An aspartate on one of the target's helices puts a negative charge in the middle of this site, close to a nonpolar patch of leucines. The target is a TetR family transcriptional regulator from Streptomyces, and the binder is an antibody Fv. Every structure and binding outcome here comes from computation, with nothing measured.

Target sequence: MSPQTGFRETQRRRTRRALLDAALSEMTERSLGSLGLREVTRAAGVAPTAFYRHFRGMDELGTVLVEEALASLDDTVRDVLATTGDAGRRGDAVVQLVAELVRSRPAHVRFLVRERHGGVPAVREAIAGQLDRLAEETAVALGADPVSAGWDAADVTMLSRLLVDHMFMTASAFLAASLRGEDWSAATRTARAQLRLIHLGRAHWPG

Starting design: VH: QVQLVQSGAEVKKPGASVKVSCKASGYTYTSDDINWVRQAPGQGLEWMGLIYLDDGSTNYAQKLQGRVTMTTDTSTSTAYMELRSLRSDDTAVYYCARRNILGIFKYWGQGTLVTVSS VL: DIQMTQSPSSLSASVGDRVTITCKASQNIDDRLGWYQQKPGKAPKRLIYSAQFLLSGVPSRFSGSGSGTEFTLTISNLQPEDFATYYCQQYLQPPFTFGQGTKLEIK

Structure prediction before any mutation:
Amino acid sequence: MSPQTGFRETQRRRTRRALLDAALSEMTERSLGSLGLREVTRAAGVAPTAFYRHFRGMDELGTVLVEEALASLDDTVRDVLATTGDAGRRGDAVVQLVAELVRSRPAHVRFLVRERHGGVPAVREAIAGQLDRLAEETAVALGADPVSAGWDAADVTMLSRLLVDHMFMTASAFLAASLRGEDWSAATRTARAQLRLIHLGRAHWPG
Amino acid sequence: QVQLVQSGAEVKKPGASVKVSCKASGYTYTSDDINWVRQAPGQGLEWMGLIYLDDGSTNYAQKLQGRVTMTTDTSTSTAYMELRSLRSDDTAVYYCARRNILGIFKYWGQGTLVTVSS
Amino acid sequence: DIQMTQSPSSLSASVGDRVTITCKASQNIDDRLGWYQQKPGKAPKRLIYSAQFLLSGVPSRFSGSGSGTEFTLTISNLQPEDFATYYCQQYLQPPFTFGQGTKLEIK
Repeated sequence: MSPQTGFRETQRRRTRRALLDAALSEMTERSLGSLGLREVTRAAGVAPTAFYRHFRGMDELGTVLVEEALASLDDTVRDVLATTGDAGRRGDAVVQLVAELVRSRPAHVRFLVRERHGGVPAVREAIAGQLDRLAEETAVALGADPVSAGWDAADVTMLSRLLVDHMFMTASAFLAASLRGEDWSAATRTARAQLRLIHLGRAHWPG
Repeated sequence: QVQLVQSGAEVKKPGASVKVSCKASGYTYTSDDINWVRQAPGQGLEWMGLIYLDDGSTNYAQKLQGRVTMTTDTSTSTAYMELRSLRSDDTAVYYCARRNILGIFKYWGQGTLVTVSS
Repeated sequence: DIQMTQSPSSLSASVGDRVTITCKASQNIDDRLGWYQQKPGKAPKRLIYSAQFLLSGVPSRFSGSGSGTEFTLTISNLQPEDFATYYCQQYLQPPFTFGQGTKLEIK
């Protein structure tokens, strides 16, 4: 590949990245549905026609942001869920992953929290699909754990969904603490305590 | 699923240059980096530097500054490491590696042996 | 640059033994420490992140501990497949330096 072709591909990547970053920046206080293409292109310093070279519309831009935020985590989440048979350490690892995600990608996490139940169907469905995959991986890990060995599939699914919802709630709590100018120590203690409570319940399920 | 496949072994003379490729497949975010690590025979692992896939910026080990250039080609999802002015003590297996969001070097290429001999 | 010092450089042990490898950082790295296993002719394999958490596929006989500047990797009930070289690595900040390695040999 020639140096000039490589330069043009690098420029295309930078323009696409600029559009994604501009959209995230514009969504600090706003939903995706309230944000127009022209606002994004103005913030990115490009013409509206440049937008269409990368995305068919704001809906597609939103689904790319969902993929950026969640798809690269599949292997990391799998590692965290497979961490030791000690449920206490596994819970701590889950809370650490959520904290690291919020610390390293706060704009993406804010976007996910807002848009999970937002007004853009394609993005809502993209988020739900990624969370369903996470719940499926969680269910595999729970099924392999001796504590829940022999649970029926419906109960394993129910617990998987609870744990995924707990991760989302914890991410939201960290963002809220940051907005109040607070550190995350209280939110971390709460998240860990909630996972410990869930683990105690697992030991006695179905009762 | 991230996989890293490197170019084959090379034999070079002192003073020459070598360019090792590392082709990535699977999902890659633009903020992720590709790291290069080398290992001389019987020796430990030495971090050489990194390149960020989103904007091509680099960070090189001080000892290699001026002799190493790291680049990417997004059309082929390939990273390159070029080491110039080779010396016999540059004989090593050269690895590319990718960090996950938690920072650990989780994904490694298979390694490329570069032999520098007269 | 943050220097990582491992000890011992090598050790011999028998199947079933418990071994401990230590790693010291030249400055505080919090919990930003990884452990890797490397077998001859192969790329390193990640074992542990954040000083204590096992990655997927790593047997529970491996454990890590420590924070700040001092860290340990412990292998209990040593198995034939555990004979390899082990590296610690800090990943708080570039350069992402490795310890010099610990070669674990069968007695």

Numbering runs sequentially along each chain, and binder residues are marked VH or VL. The aspartate is target D79, which pairs with VH K106 and also meets VL L55 and S56. In CDR-H3, VH I101 and L102 cover target L73, T76, L97, E100 and L101. In CDR-L2, VL F53 lies across target D92, A93 and Q96. Each new design is compared with the working design, the best so far.

As a result of VH S31N, in CDR-H1, predicted affinity is neither appreciably gained nor lost. The serine hydrogen-bonds to target R105, whereas the longer asparagine only grazes it. That bond appears to contribute little, and the working design keeps serine.

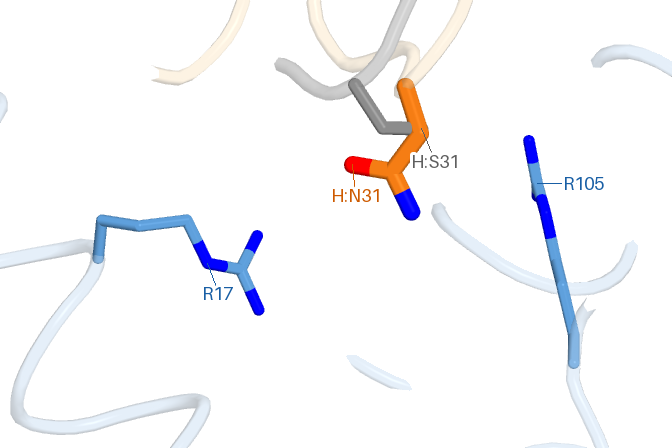
VH S31N beside target R17 and R105, with the old side chain gray, the new one orange and target residues blue. Only one of the repeated predictions is pictured each time, with dashes for its possible hydrogen bonds; a bond that most other predictions lack is treated as absent in the text.

VL F53H is evaluated for its effect on predicted binding, and the call is strongly unfavorable. Phenylalanine rests against target D92, A93 and Q96, but with histidine the complex cannot be placed reliably. A smaller, more polar ring is probably a poor cover for the alanine and the carbon stems of its neighbors. Phenylalanine stays.

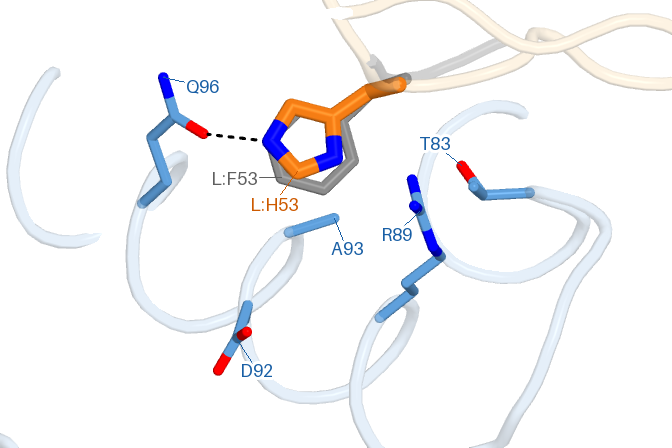
VL F53H with target T83, R89, D92, A93 and Q96.

Due to VL L54Y, the modelled interaction is severely undermined. This CDR-L2 leucine hydrogen-bonds to target T83 through its backbone, and the tyrosine variant has no dependable pose. Tyrosine has the same backbone atoms, so the contact does not explain the loss, though the bulky ring may disturb the loop. The replacement is dropped.

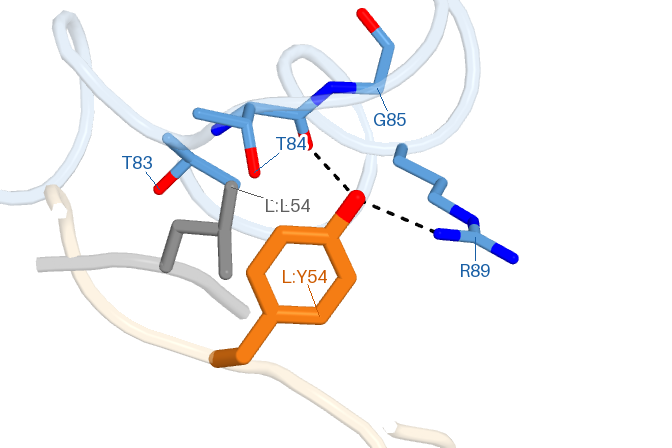
VL L54Y with target T83, T84, G85 and R89.

Should the binder carry VL F53T, its affinity is expected to fall steeply. No trustworthy arrangement takes the place of the ring's contacts with target D92, A93 and Q96. Threonine is short and histidine polar, so both results suggest a need for a broad nonpolar face. Phenylalanine again remains.

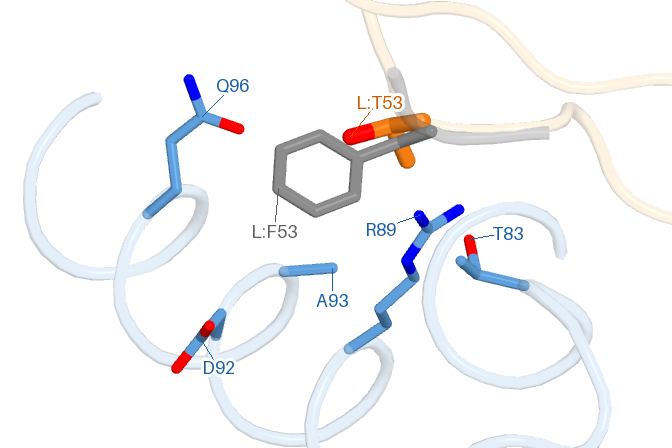
VL F53T, laid onto the earlier design's pose, with target T83, R89, D92, A93 and Q96.

As a result of VL L55Q, much predicted affinity is lost. Leucine lies against target D79, while glutamine leaves the docking uncertain. A polar amide might seem the natural partner for an aspartate, but the close fit of a nonpolar side chain seems to matter more here. Leucine is retained.

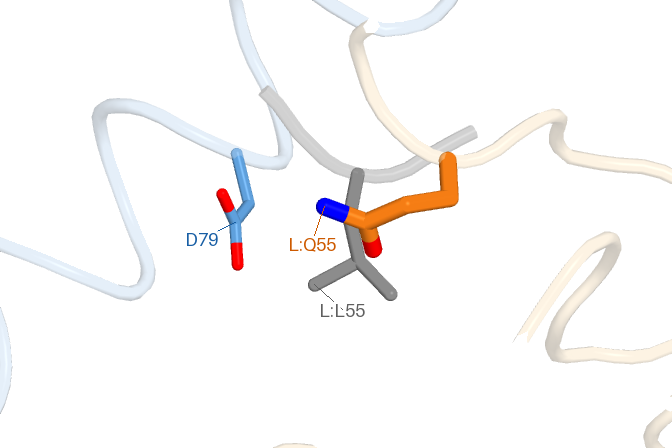
VL L55Q with target D79.

For VL D31E, in CDR-L1, the computed call on binding is favorable. Aspartate scarcely reaches target Q96, and glutamate, one methylene longer, hydrogen-bonds to it. The added reach plausibly outweighs both the approach to the like charge of target E100 and the loss of a backbone hydrogen bond from VH D55 to target R14. This becomes the working design.

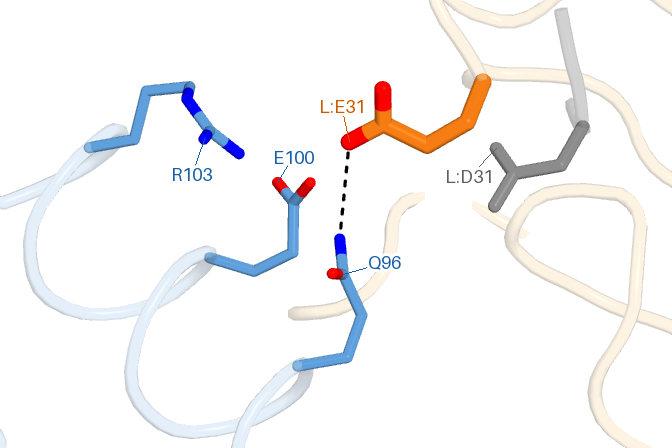
VL D31E with target Q96, E100 and R103.

Due to VH L102F and VL Y91W together, the predicted interaction is reinforced. VH F102 keeps the leucine's contacts with target T76, L97 and E100 and extends to L73 and L101, while VH I101 gives up target T76 and L101. In CDR-L3, VL W91 leans on target E100, where tyrosine had no lasting contact.

The framework joins in too: VL R46 forms a salt bridge with target D79, and VL Y49 meets target V80 and hydrogen-bonds to the backbone of A93. Larger rings may fill the interface better, although neither can be credited alone. Both are carried forward.

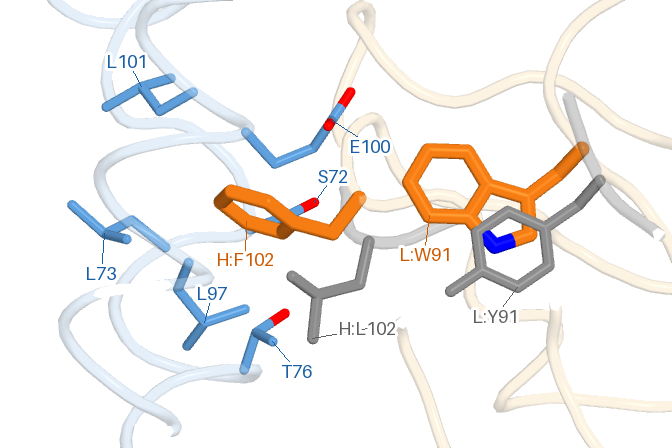
VH L102F and VL Y91W with target S72, L73, T76, L97, E100 and L101.

Should the binder carry VH K106N, VL F53Q and VL L55S, its predicted affinity drops sharply. In the working design, VH K106 forms salt bridges with target D75 and D79, VL F53 covers target D92, A93 and Q96, and VL L55 sits against target D79. With neutral polar residues at all three positions, no credible pose emerges. The VL replacements echo earlier losses, so the cost of removing the lysine's charge cannot be separated out. None is kept.

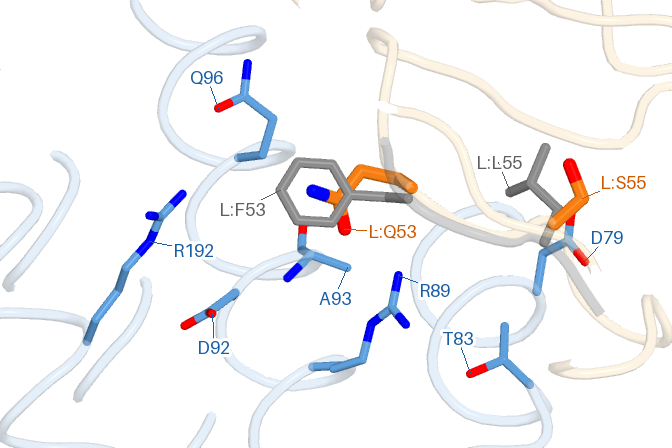
VL F53Q and L55S, laid onto the earlier design's pose, with target D79, T83, R89, D92, A93, Q96 and R192.

As a result of VH D32Y, in CDR-H1, predicted affinity is gained. The aspartate, by now hydrogen-bonded to target S72, gives way to a ring that rests on that serine, and the pose shifts. VH R98 gains a salt bridge with target D75, VH N100 a hydrogen bond to target D79, and VH I101 a backbone hydrogen bond to target T76.

Contacts from VH Y29, D54 and T72 to target A71, R17 and R13, respectively, disappear. Removing a negative charge near an acidic helix may help CDR-H3 settle against it. The working design adopts the tyrosine.

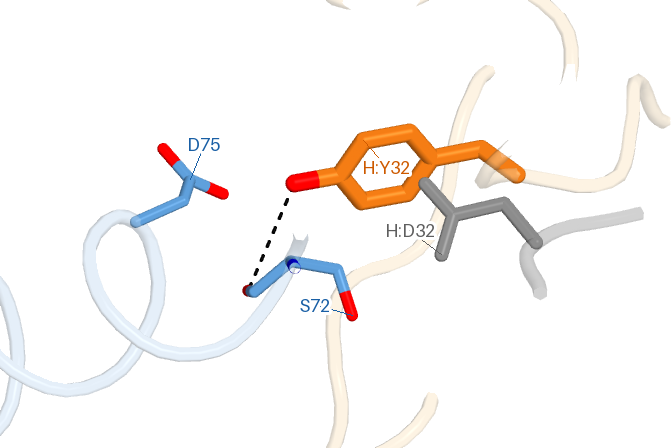
VH D32Y with target S72 and D75.

VH L53F, in CDR-H2, is assessed for modelled binding, and the call is neutral. Either residue hydrogen-bonds to target R13 through its backbone, so the ring adds no evident contact. Elsewhere, VH T74 meets target R13, VH D54 nears the like-charged target E68, and VH Y32 leaves target S72. Leucine stays.

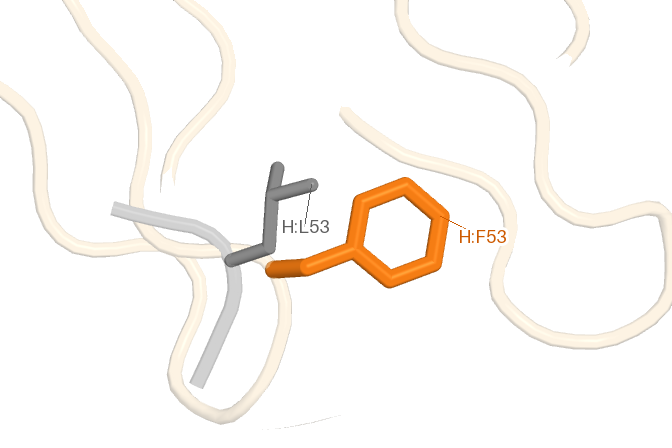
VH L53F, with no target residue close enough to be drawn.

Due to VH L53A, VH Y107R and VL L55S, the computed interaction is undermined. VH A53 loses the backbone bond to target R13. VH R107 makes no stable contact, despite its positive charge, where tyrosine touched and hydrogen-bonded to target D75. VL S55 merely brushes target T84, giving up the leucine's backbone bond there and its contact with target D79.

The hydrogen bonds from VH N100, I101 and K106 to target D79, T76 and D75 also go. The central helix appears less firmly held, but the blame cannot be divided, and all three replacements are discarded.

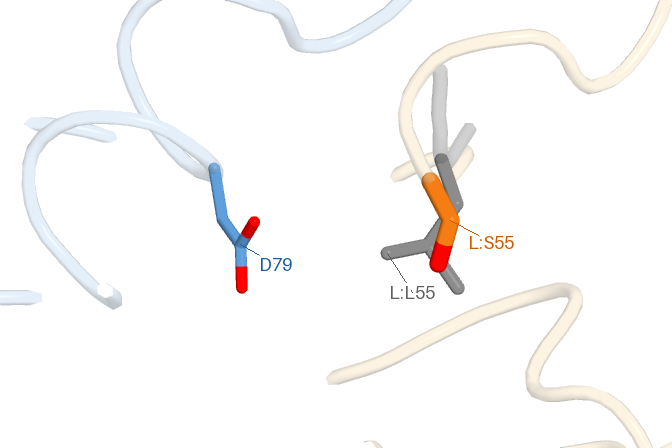
VL L55S with target D79.

Should the binder carry VL Y49S and L55V, its affinity is predicted to fall a long way. Serine loses the framework tyrosine's contact with target V80 and its hydrogen bond to T83, and valine holds neither target D79 nor T84. New hydrogen bonds to target S72 and Q96 do not make up for this, and VH R98, N100 and I101 lose their polar links to the helix. Shortening both side chains probably leaves a gap, though either could be responsible. The working design is unchanged.

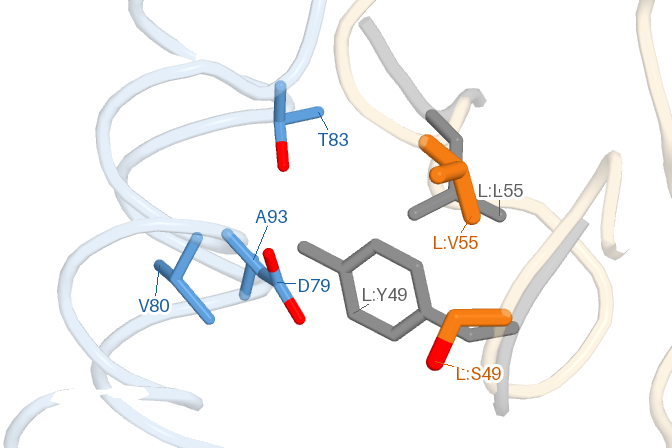
VL Y49S and L55V with target D79, V80, T83 and A93.

As a result of VH I101F, VH I104L and VL Q52E, the binder gains predicted affinity. VH F101 preserves the isoleucine's contacts with target L73, T76 and L97 and spreads to E100, L101 and R105. VL E52 turns a hydrogen bond with target R89 into a salt bridge and a backbone hydrogen bond. VH position 104 has no persistent target contact with either residue.

Meanwhile, VH S31 gains a backbone bond to target S72, and VH D54 loses a salt bridge with target R17. Wider nonpolar coverage and a matched charge are both plausible causes, and all three replacements pass into the working design together.

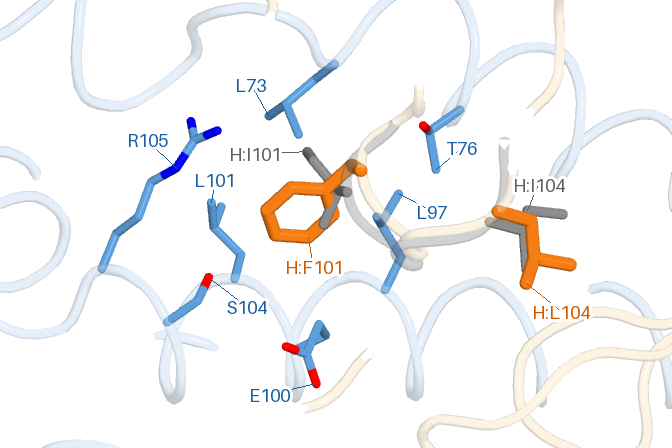
VH I101F and I104L with target L73, T76, L97, E100, L101, S104 and R105.

VH Y107W, at the end of CDR-H3, receives an unfavorable call for predicted binding. Tryptophan still lies against target D75 but lacks the tyrosine's hydrogen bond. VH S31 and Y32 also leave target S72, and VH D54 leaves target R13, while VH D55 picks up target R14. Arginine made no such bond to target D75 either, which suggests that the tyrosine's hydroxyl is particularly well placed. Tyrosine is kept.

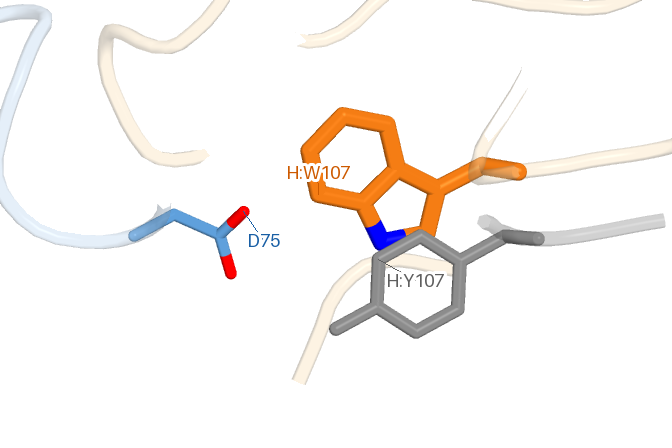
VH Y107W with target D75.

With VH F102L, the modelled interaction is essentially undisturbed. Leucine still touches target T76, L97 and E100, though it no longer reaches V80 or Q96, and VH K106 loses its hydrogen bond to the backbone of target D75. With VH F101 alongside, either nonpolar residue seems sufficient. The working design retains phenylalanine.

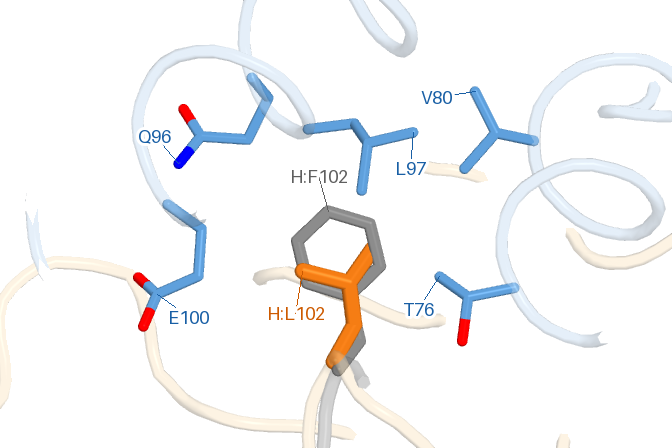
VH F102L with target T76, V80, Q96, L97 and E100.

The best design overall therefore carries VH D32Y, I101F, L102F and I104L with VL D31E, Q52E and Y91W. Its predicted binding is far better than that of the start, and its interface is modelled with confidence.

Final design: VH: QVQLVQSGAEVKKPGASVKVSCKASGYTYTSYDINWVRQAPGQGLEWMGLIYLDDGSTNYAQKLQGRVTMTTDTSTSTAYMELRSLRSDDTAVYYCARRNFFGLFKYWGQGTLVTVSS VL: DIQMTQSPSSLSASVGDRVTITCKASQNIDERLGWYQQKPGKAPKRLIYSAEFLLSGVPSRFSGSGSGTEFTLTISNLQPEDFATYYCQQWLQPPFTFGQGTKLEIK

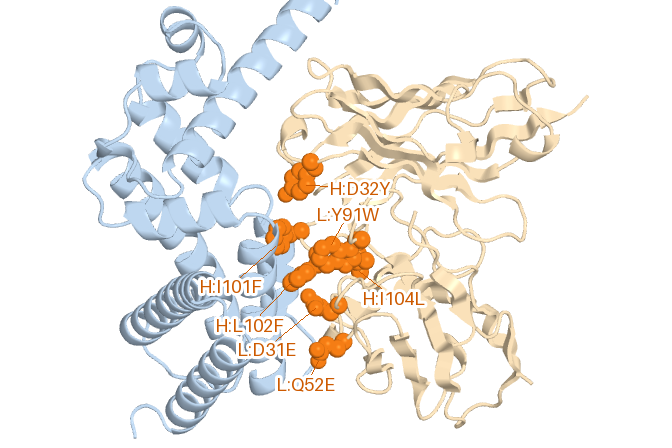
The whole final complex, with the target pale blue, the binder pale orange and side chains that differ from the start as orange spheres.

For this target, the predictions favor large nonpolar side chains over the patch around L73, T76, L97 and L101, supplied by VH F101 and either phenylalanine or leucine at VH 102. Target D75 and D79 are met by positive charges at VH R98, VH K106 and VL R46, and by hydrogen bonds from VH N100 and Y107. Tyrosine is preferred to aspartate at VH 32, beside target S72.

On the VL side, the predictions favor phenylalanine at 53, leucines at 54 and 55, and a glutamate at 31 long enough to reach target Q96. VL Y49 against target V80, VL W91 against target E100 and VL E52 paired with target R89 also belong to the favored interface, though none is tested alone. The replacements to avoid are smaller or more polar residues at VL 53 and 55, tyrosine at VL 54, and those that give up the hydroxyl of VH Y107.